Interviewer: What surface does this antibody Fv cover?

Designer: Mostly strands and loops on a peptidase S24/S26A/S26B/S26C domain-containing protein from Paludibacterium denitrificans. Every structure and binding outcome here is computed, and none is measured.

Interviewer: The target reads: MERPSLRLIPRATLTIAERLWAKRHGYKKESLFSIVASGDSMEPTIPNGASLIVHRQQEIANGKVHVICRGNECYVKRLYKQMDGSVTIHSDNEKLYREINAKPDDPDTLHVVGLVVSVSFNI

The starting Fv reads: VH: QVQLVQSGAEVKKPGASVKVSCKASGYTFEYYSHSWVRQAPGQGIEWMGWILQFFDISNYAQKVQGRVTMTTDRSTSTAYMDLRSLRSDDTAVYYCARGGDTSEPVIGSRNSMDVWGQGTTVTVSS VL: DVVMTQSPLSLPVTLGQPASISCRSSQSLLRSDGYNYLNWFQQRPGQSPRRLIYKASNRSSGVPDRFSGSGSGTDFTLKISRVEAEDVGFYYCMQNVQEPWTFGGGTKVEIK

A model of the two together, with the target as the first chain:
């Protein structure tokens, strides 16, 4: 059974709190953006409706959560680099979502947009 | 109203470059991908690539890879397609199209071309 | 690349009669979300294309209900239930299951 991955809903700008957090952690605000995650593919790590702060970078941080696009469709997933140059695209909600292995010669190019550096949500 | 308005016709020599603009109005430009296609005289439609401004990513068809650059200007809500090293077989009408669907933007959804510009005729002749 | 094959290439029609255009893909357009990523576009003489149908069977806003799309997997059909004079032009199918996005060769619809 395959389910839709997390959908990415834009927010206009970082909040004041997010900008202060960025400054404390040495990030330039221009290198960050914020999105709201919709869906359950990264549960329990990222609940539906969570706010994500993303650092723009193309480098994969092995085993960490990233924003990626395959072709023009974009997702929030955990990435693992493989020795053969492929990338394992992992959904933390393993019961409902299967892993995908993106090979370097796949027709849909894998774009690494950034690293998720903060997840926040209301209880 | 959602609208895409392209720059005017161009006549070029082989080896030159052309830059076609596509100005958007009536929607939040940076939330949508924008695609470029072309149609040679009496021929079908060929996809050239897309750009997704919000994430600053693009992808180009292999046939034009290395000769094309797609860019945007958020401040003017304008997409651009720059095609270099022109050849006679680049003669075509070039179209921009918005990727996406309507009422609530979802960044990076799998979109089809729902709104099209009027087209820009590029003629490459010696 | 996904090859898209349309038939017929030319379709002379009588006003008020039905018309049907076929599109076949070299591989399945069905994604794991249950949708077929097949689109239909209309290009009237001297105009830019406009989208008629997306995801195989969904009409775009403002498209008359005489247009309908059907099919699944590799075989798709665009139907016009009663052809009107304004329906003259070229019709293209397109897949966006994978890049490069590819179009069928087109079908010319004309009044005989």
């Amino acid at each position: 059974m395959e389910r839709p991955s997390l959908r990415l809903i834009p927010r206009a700008t970082l909040t004041i709190a997010e900008r202060l957090w960025a400054k404390r952690h040495g990030y330039k605000k221009e290198s960050l953006f914020s999105i709201v995650a919709s869906g359950d593919s990264m549960e329990p790590t990222i609940p539906n409706g969570a706010s994500l702060i993303v650092h723009r970078q193309q480098e994969i941080a092995n085993g960490k959560v990233h924003v990626i696009c395959r072709g023009n469709e974009c997702y929030v997933k955990r990435l693992y680099k493989q020795m053969d140059g492929s990338v394992t695209i992992h959904s933390d909600n393993e019961k409902l979502y299967r892993e995908i292995n993106a090979k370097p010669d796949d027709p849909d190019t894998l774009h690494v947009v950034g690293l998720v550096v903060s997840v926040s949500f209301n209880i | 109203q959602v609208q895409l308005v392209q720059s005017g016709a161009e006549v070029k020599k082989p080896g030159a470059s052309v830059k076609v603009s596509c100005k958007a109005s009536g929607y939040t430009f940076e939330y949508y991908s924008h695609s470029w296609v072309r149609q040679a005289p009496g021929q079908g439609i060929e996809w050239m690539g897309w750009i997704l401004q919000f994430f600053d990513i693009s992808n180009y068809a292999q046939k034009v890879q290395g000769r094309v650059t797609m860019t945007t200007d958020r401040s003017t809500s304008t997409a651009y397609m720059d095609l270099r090293s022109l050849r006679s077989d680049d003669t075509a009408v070039y179209y921009c199209a918005r990727g996406g669907d309507t009422s609530e933007p979802v960044i990076g959804s799998r979109n089809s071309m729902d709104v099209w510009g009027q087209g820009t005729t590029v003629t490459v002749s010696s | 690349d996904v090859v898209m094959t349309q038939s017929p290439l030319s379709l002379p029609v009588t006003l008020g009669q039905p018309a049907s255009i076929s599109c076949r893909s070299s591989q399945s357009l069905l994604r794991s979300d249950g949708y077929n990523y097949l689109n239909w576009f209309q290009q009237r003489p001297g105009q830019s294309p406009r989208r008629l149908i997306y995801k195989a069977s969904n009409r775009s806003s403002g498209v008359p209900d005489r247009f309908s799309g059907s099919g699944s997997g590799t075989d798709f059909t665009l139907k016009i239930s009663r052809v009107e004079a304004e329906d003259v032009g070229f019709y293209y199918c397109m897949q966006n299951v994978q890049e490069p996005w590819t179009f069928g060769g087109g079908t010319k619809v004309e009044i005989k």

Designer: Numbering is sequential along each chain. I label antibody residues heavy-chain or light-chain; the rest are the target's.

Interviewer: I'm tempted to drop light-chain W101Y. Would I miss a better binder?

Designer: No, predicted binding is about the same, so the start remains the baseline. This CDR-L3 replacement trades packing against target Asn72 for a hydrogen bond to it, apparently an even exchange.

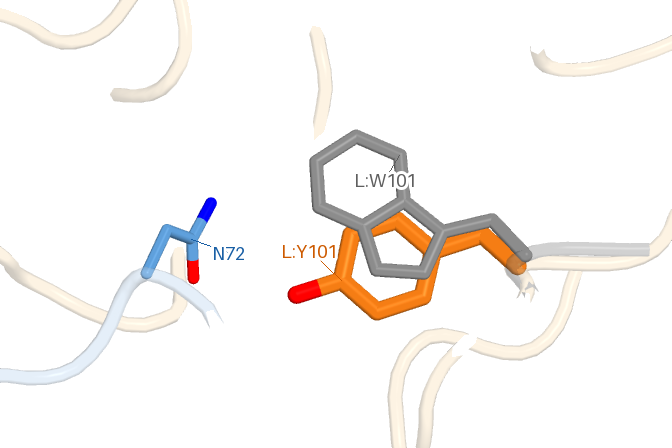
Light-chain W101Y beside target Asn72, with the old side chain gray, the new orange and the target blue. In every panel, a dashed line is a polar contact in that particular model; the description keeps to bonds found in a majority of the models.

Interviewer: Would heavy-chain S33F hurt the grip?

Designer: No, the predicted grip improves, making this the baseline. The CDR-H1 serine only grazes Asn72, whereas phenylalanine rests against Cys74, plausibly filling spare room. Heavy-chain Asn111 gains a backbone hydrogen bond with Asn72, though heavy-chain Arg110 loses its salt bridge to Glu73.

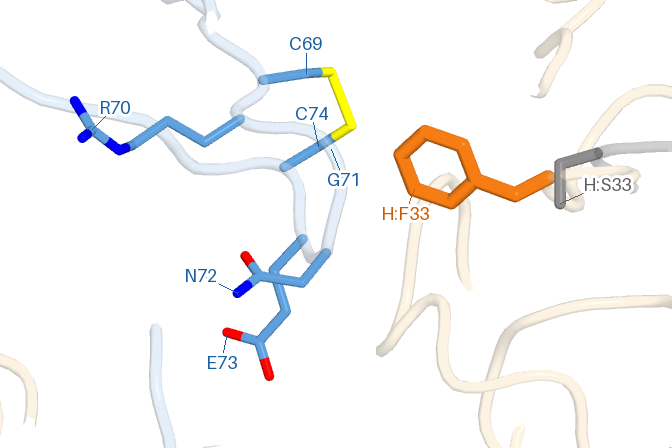
Heavy-chain S33F with target Cys69 through Cys74.

Interviewer: Does light-chain W101Y compromise recognition on this baseline?

Designer: No, modelled recognition is essentially unaffected, and tryptophan stays. Tyrosine keeps the Asn72 packing and hydrogen-bonds to Gly71's backbone, without evident benefit.

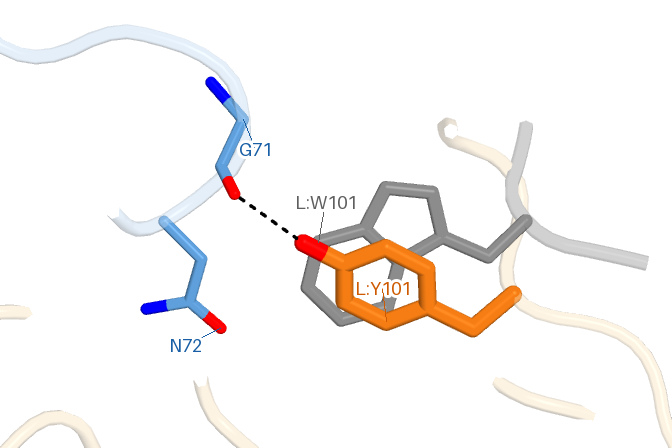
Light-chain W101Y with target Gly71 and Asn72.

Interviewer: How does heavy-chain F55M/S58Y/I107L with light-chain W101F alter recognition?

Designer: Predicted recognition worsens sharply, so the baseline stands. There, heavy-chain Phe55 in CDR-H2 nestles among Leu8, Phe33, Val67, Cys69, Cys74 and Val113, while heavy-chain Ile107 in CDR-H3 meets Leu8 and Pro10. Disturbing those hydrophobic fits may be costly, but the variant cannot be placed reliably, and no replacement can be singled out.

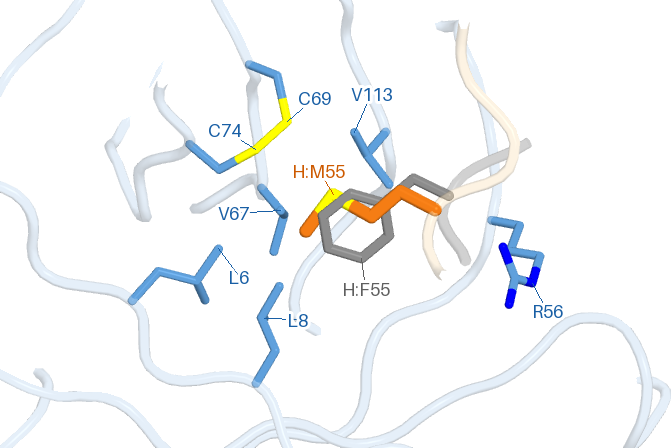
Heavy-chain F55M with target residues including Leu8, Val67, Cys69, Cys74 and Val113.

Interviewer: Should I expect a boost from heavy-chain Y31H/F54W with light-chain N58K/Q98Y?

Designer: No, expect a large decline; none is kept. In CDR-H2, heavy-chain Trp54 loses the phenylalanine's contact with target Phe33. Heavy-chain Gly108 and Asn111 lose backbone hydrogen bonds to target Cys74 and Asn72. These losses may outweigh light-chain Tyr98's added contact with Asp108.

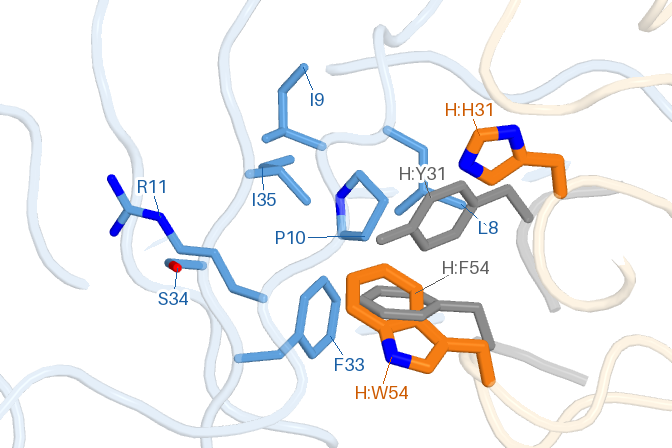
Heavy-chain Y31H/F54W with target residues including Pro10, Phe33 and Ile35.

Interviewer: Would skipping light-chain V97I mean missing a better binder?

Designer: No, computed binding is similar, so valine stays. Either side chain at this CDR-L3 position only brushes Asp108, probably leaving the extra carbon little to do.

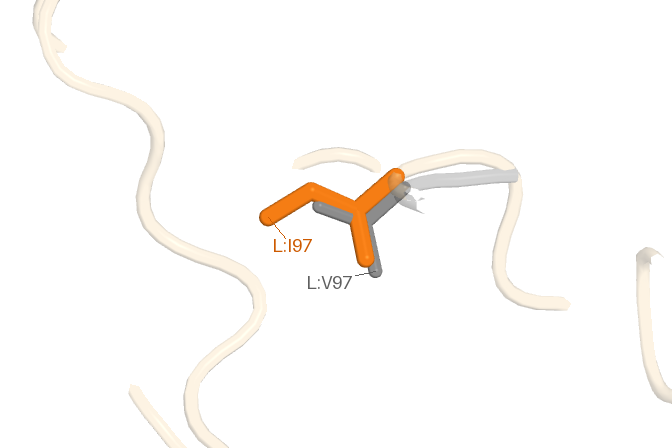
Light-chain V97I, with the old binder overlaid on the new pose.

Interviewer: Would heavy-chain D101E loosen the hold?

Designer: No, it is predicted to tighten it, and becomes the baseline. Neither CDR-H3 acid makes steady target contact, so any effect seems indirect. Heavy-chain Trp50 and Phe54 regain packing against target Asn72 and Pro10, and heavy-chain Asn59 hydrogen-bonds to Thr109, although heavy-chain Phe33 leaves Cys74.

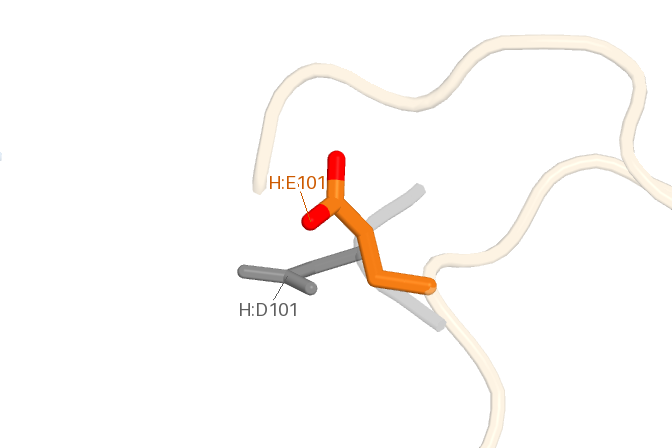
Close-up of heavy-chain D101E.

Interviewer: With that in place, does light-chain W101Y compromise recognition?

Designer: Yes, predicted recognition suffers, and tryptophan stays. Tyrosine adds a hydrogen bond to Asn72, but heavy-chain Trp50 loses its packing against Gly71 and Asn72, as does heavy-chain Phe54 against Pro10. This replacement's value seems to depend on its surroundings.

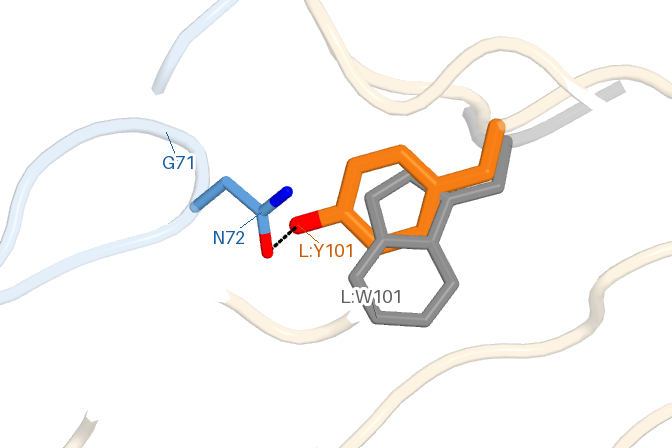
Light-chain W101Y near target Gly71 and Asn72.

Interviewer: How does heavy-chain S109T alter recognition?

Designer: Modelled recognition hardly changes, so the baseline stands. This CDR-H3 serine skims Asn72 and Glu73, and threonine only Asn72, suggesting its methyl finds little to bury.

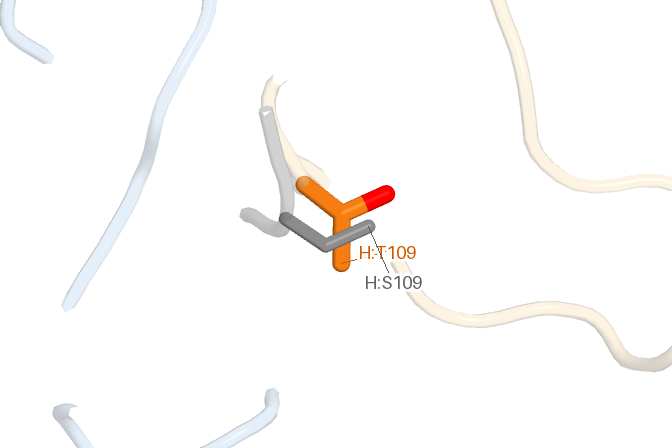
Close-up of heavy-chain S109T.

Interviewer: Should I expect light-chain E99D to boost binding?

Designer: No, expect a decline; glutamate stays. Both CDR-L3 acids make a backbone hydrogen bond to Asp108 while sitting near its negative charge. Shortening the side chain leaves that mismatch and may unsettle other contacts: light-chain Trp101 loses its Asn72 packing, and heavy-chain Asn59 and Asn111 lose hydrogen bonds.

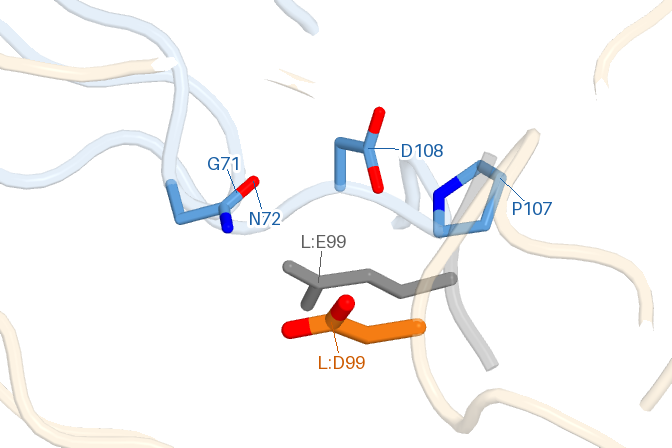
Light-chain E99D with target Gly71, Asn72, Pro107 and Asp108.

Interviewer: If I drop heavy-chain F33Y/F55I/N111V with light-chain R31F, do I miss a better binder?

Designer: No, drop it; predicted binding falls steeply. It removes heavy-chain Phe55's ring from the hydrophobic patch, and the CDR-L1 charge that pairs light-chain Arg31 with Glu73. Either could matter, but without a dependable model of the complex, the cause stays uncertain.

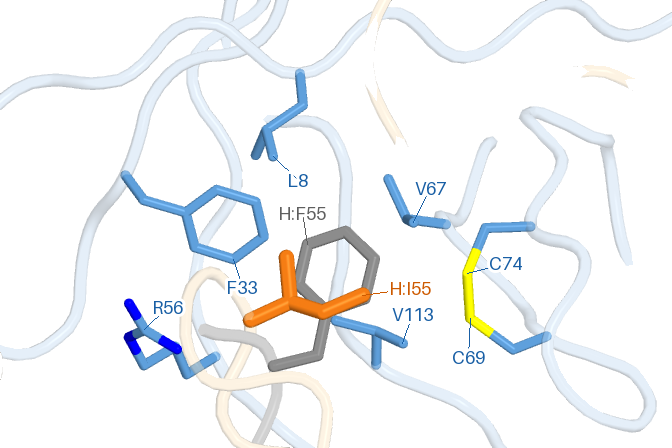
Heavy-chain F55I with target residues including Leu8, Phe33, Val67 and Val113.

Interviewer: Would heavy-chain F33Y/I57V/S58D with light-chain E99M hurt the grip?

Designer: Yes, the predicted grip weakens, so the baseline holds. Heavy-chain Tyr33 hydrogen-bonds to the backbone of Asn72 and Glu73, heavy-chain Asp58 makes a backbone bond to His111, and light-chain Met99 removes the like charge beside Asp108. But the smaller heavy-chain Val57 no longer reaches Val113, and heavy-chain Arg110 loses its Asp108 salt bridge. The losses may outweigh the gains.

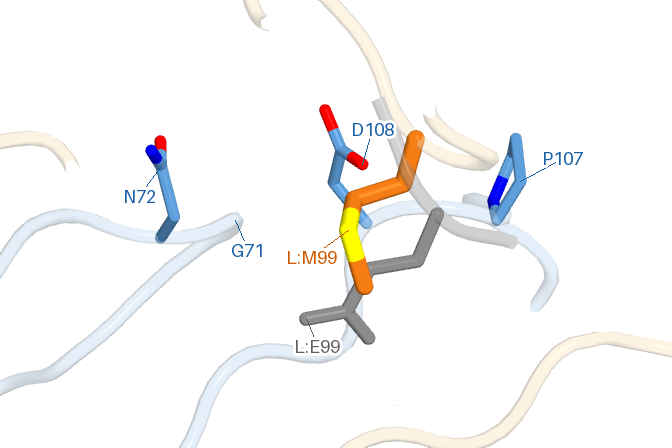
Light-chain E99M with target Gly71, Asn72, Pro107 and Asp108.

Interviewer: Does heavy-chain G99M with light-chain W101Y compromise recognition?

Designer: No, predicted recognition improves, and both join the baseline. The CDR-H3 glycine has no steady target contact, whereas methionine lies against Asn72. Tyrosine keeps tryptophan's Asn72 packing and adds hydrogen bonds to that residue's side chain and backbone, while heavy-chain Phe33 returns to Cys74. The pair may enclose Asn72 better, but methionine is untested alone.

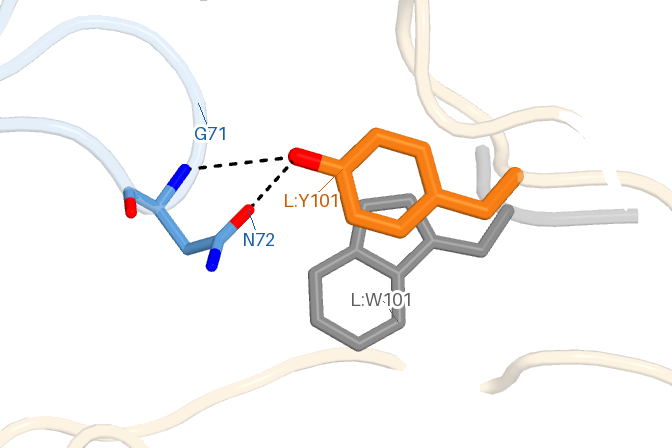
Light-chain W101Y alongside target Gly71 and Asn72.

Interviewer: How does heavy-chain Q53G/D56R/S109T/N111D alter recognition?

Designer: Modelled recognition improves, and all four carry forward. In CDR-H2, position 53 still lacks steady contact, while heavy-chain Arg56 newly touches target Arg56 despite their like charges. In CDR-H3, heavy-chain Thr109 only skims Asn72, and heavy-chain Asp111 keeps the backbone bond to it. Heavy-chain Arg110 gains a backbone bond with Asn72, and heavy-chain Gly108 takes over the one with Cys74 from heavy-chain Ile107. The loop may sit better, but no single replacement earns the credit.

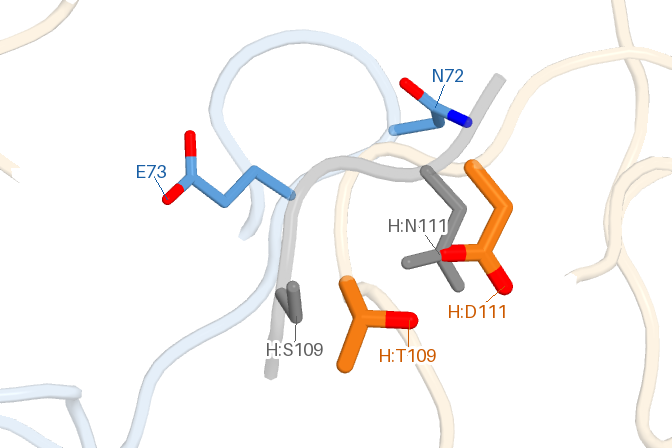
Heavy-chain S109T/N111D with target Asn72 and Glu73.

Interviewer: Which design is best overall?

Designer: That one, predicted to bind far better than the start. It carries heavy-chain S33F/Q53G/D56R/G99M/D101E/S109T/N111D and light-chain W101Y: VH: QVQLVQSGAEVKKPGASVKVSCKASGYTFEYYFHSWVRQAPGQGIEWMGWILGFFRISNYAQKVQGRVTMTTDRSTSTAYMDLRSLRSDDTAVYYCARMGETSEPVIGTRDSMDVWGQGTTVTVSS VL: DVVMTQSPLSLPVTLGQPASISCRSSQSLLRSDGYNYLNWFQQRPGQSPRRLIYKASNRSSGVPDRFSGSGSGTDFTLKISRVEAEDVGFYYCMQNVQEPYTFGGGTKVEIK

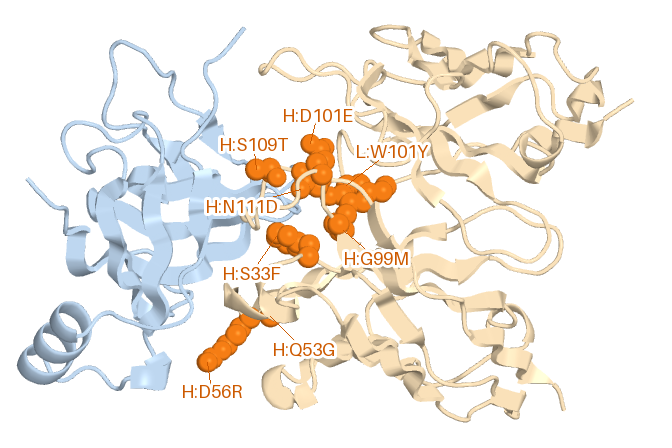
The final complex, with the target pale blue, the binder pale orange and the changed side chains as orange spheres.

Interviewer: What does this target want from a binder?

Designer: The predictions favor hydrophobic cover from heavy-chain Phe54, Phe55, Ile57 and Ile107, plus CDR-H3 backbone bonds to target Leu8, Asn72 and Cys74. Around Asn72, they favor bulky heavy-chain Phe33, and heavy-chain Met99 paired with hydrogen-bonding light-chain Tyr101. Positive heavy-chain Arg110 and light-chain Arg31 complement the target's acidic Glu73 and Asp108 region, and heavy-chain Glu101 seems to help indirectly.

They argue against shortening light-chain Glu99 or counting on an added hydrogen bond alone. They also suggest caution in replacing heavy-chain Phe54 or Phe55, though that evidence comes only from combined replacements.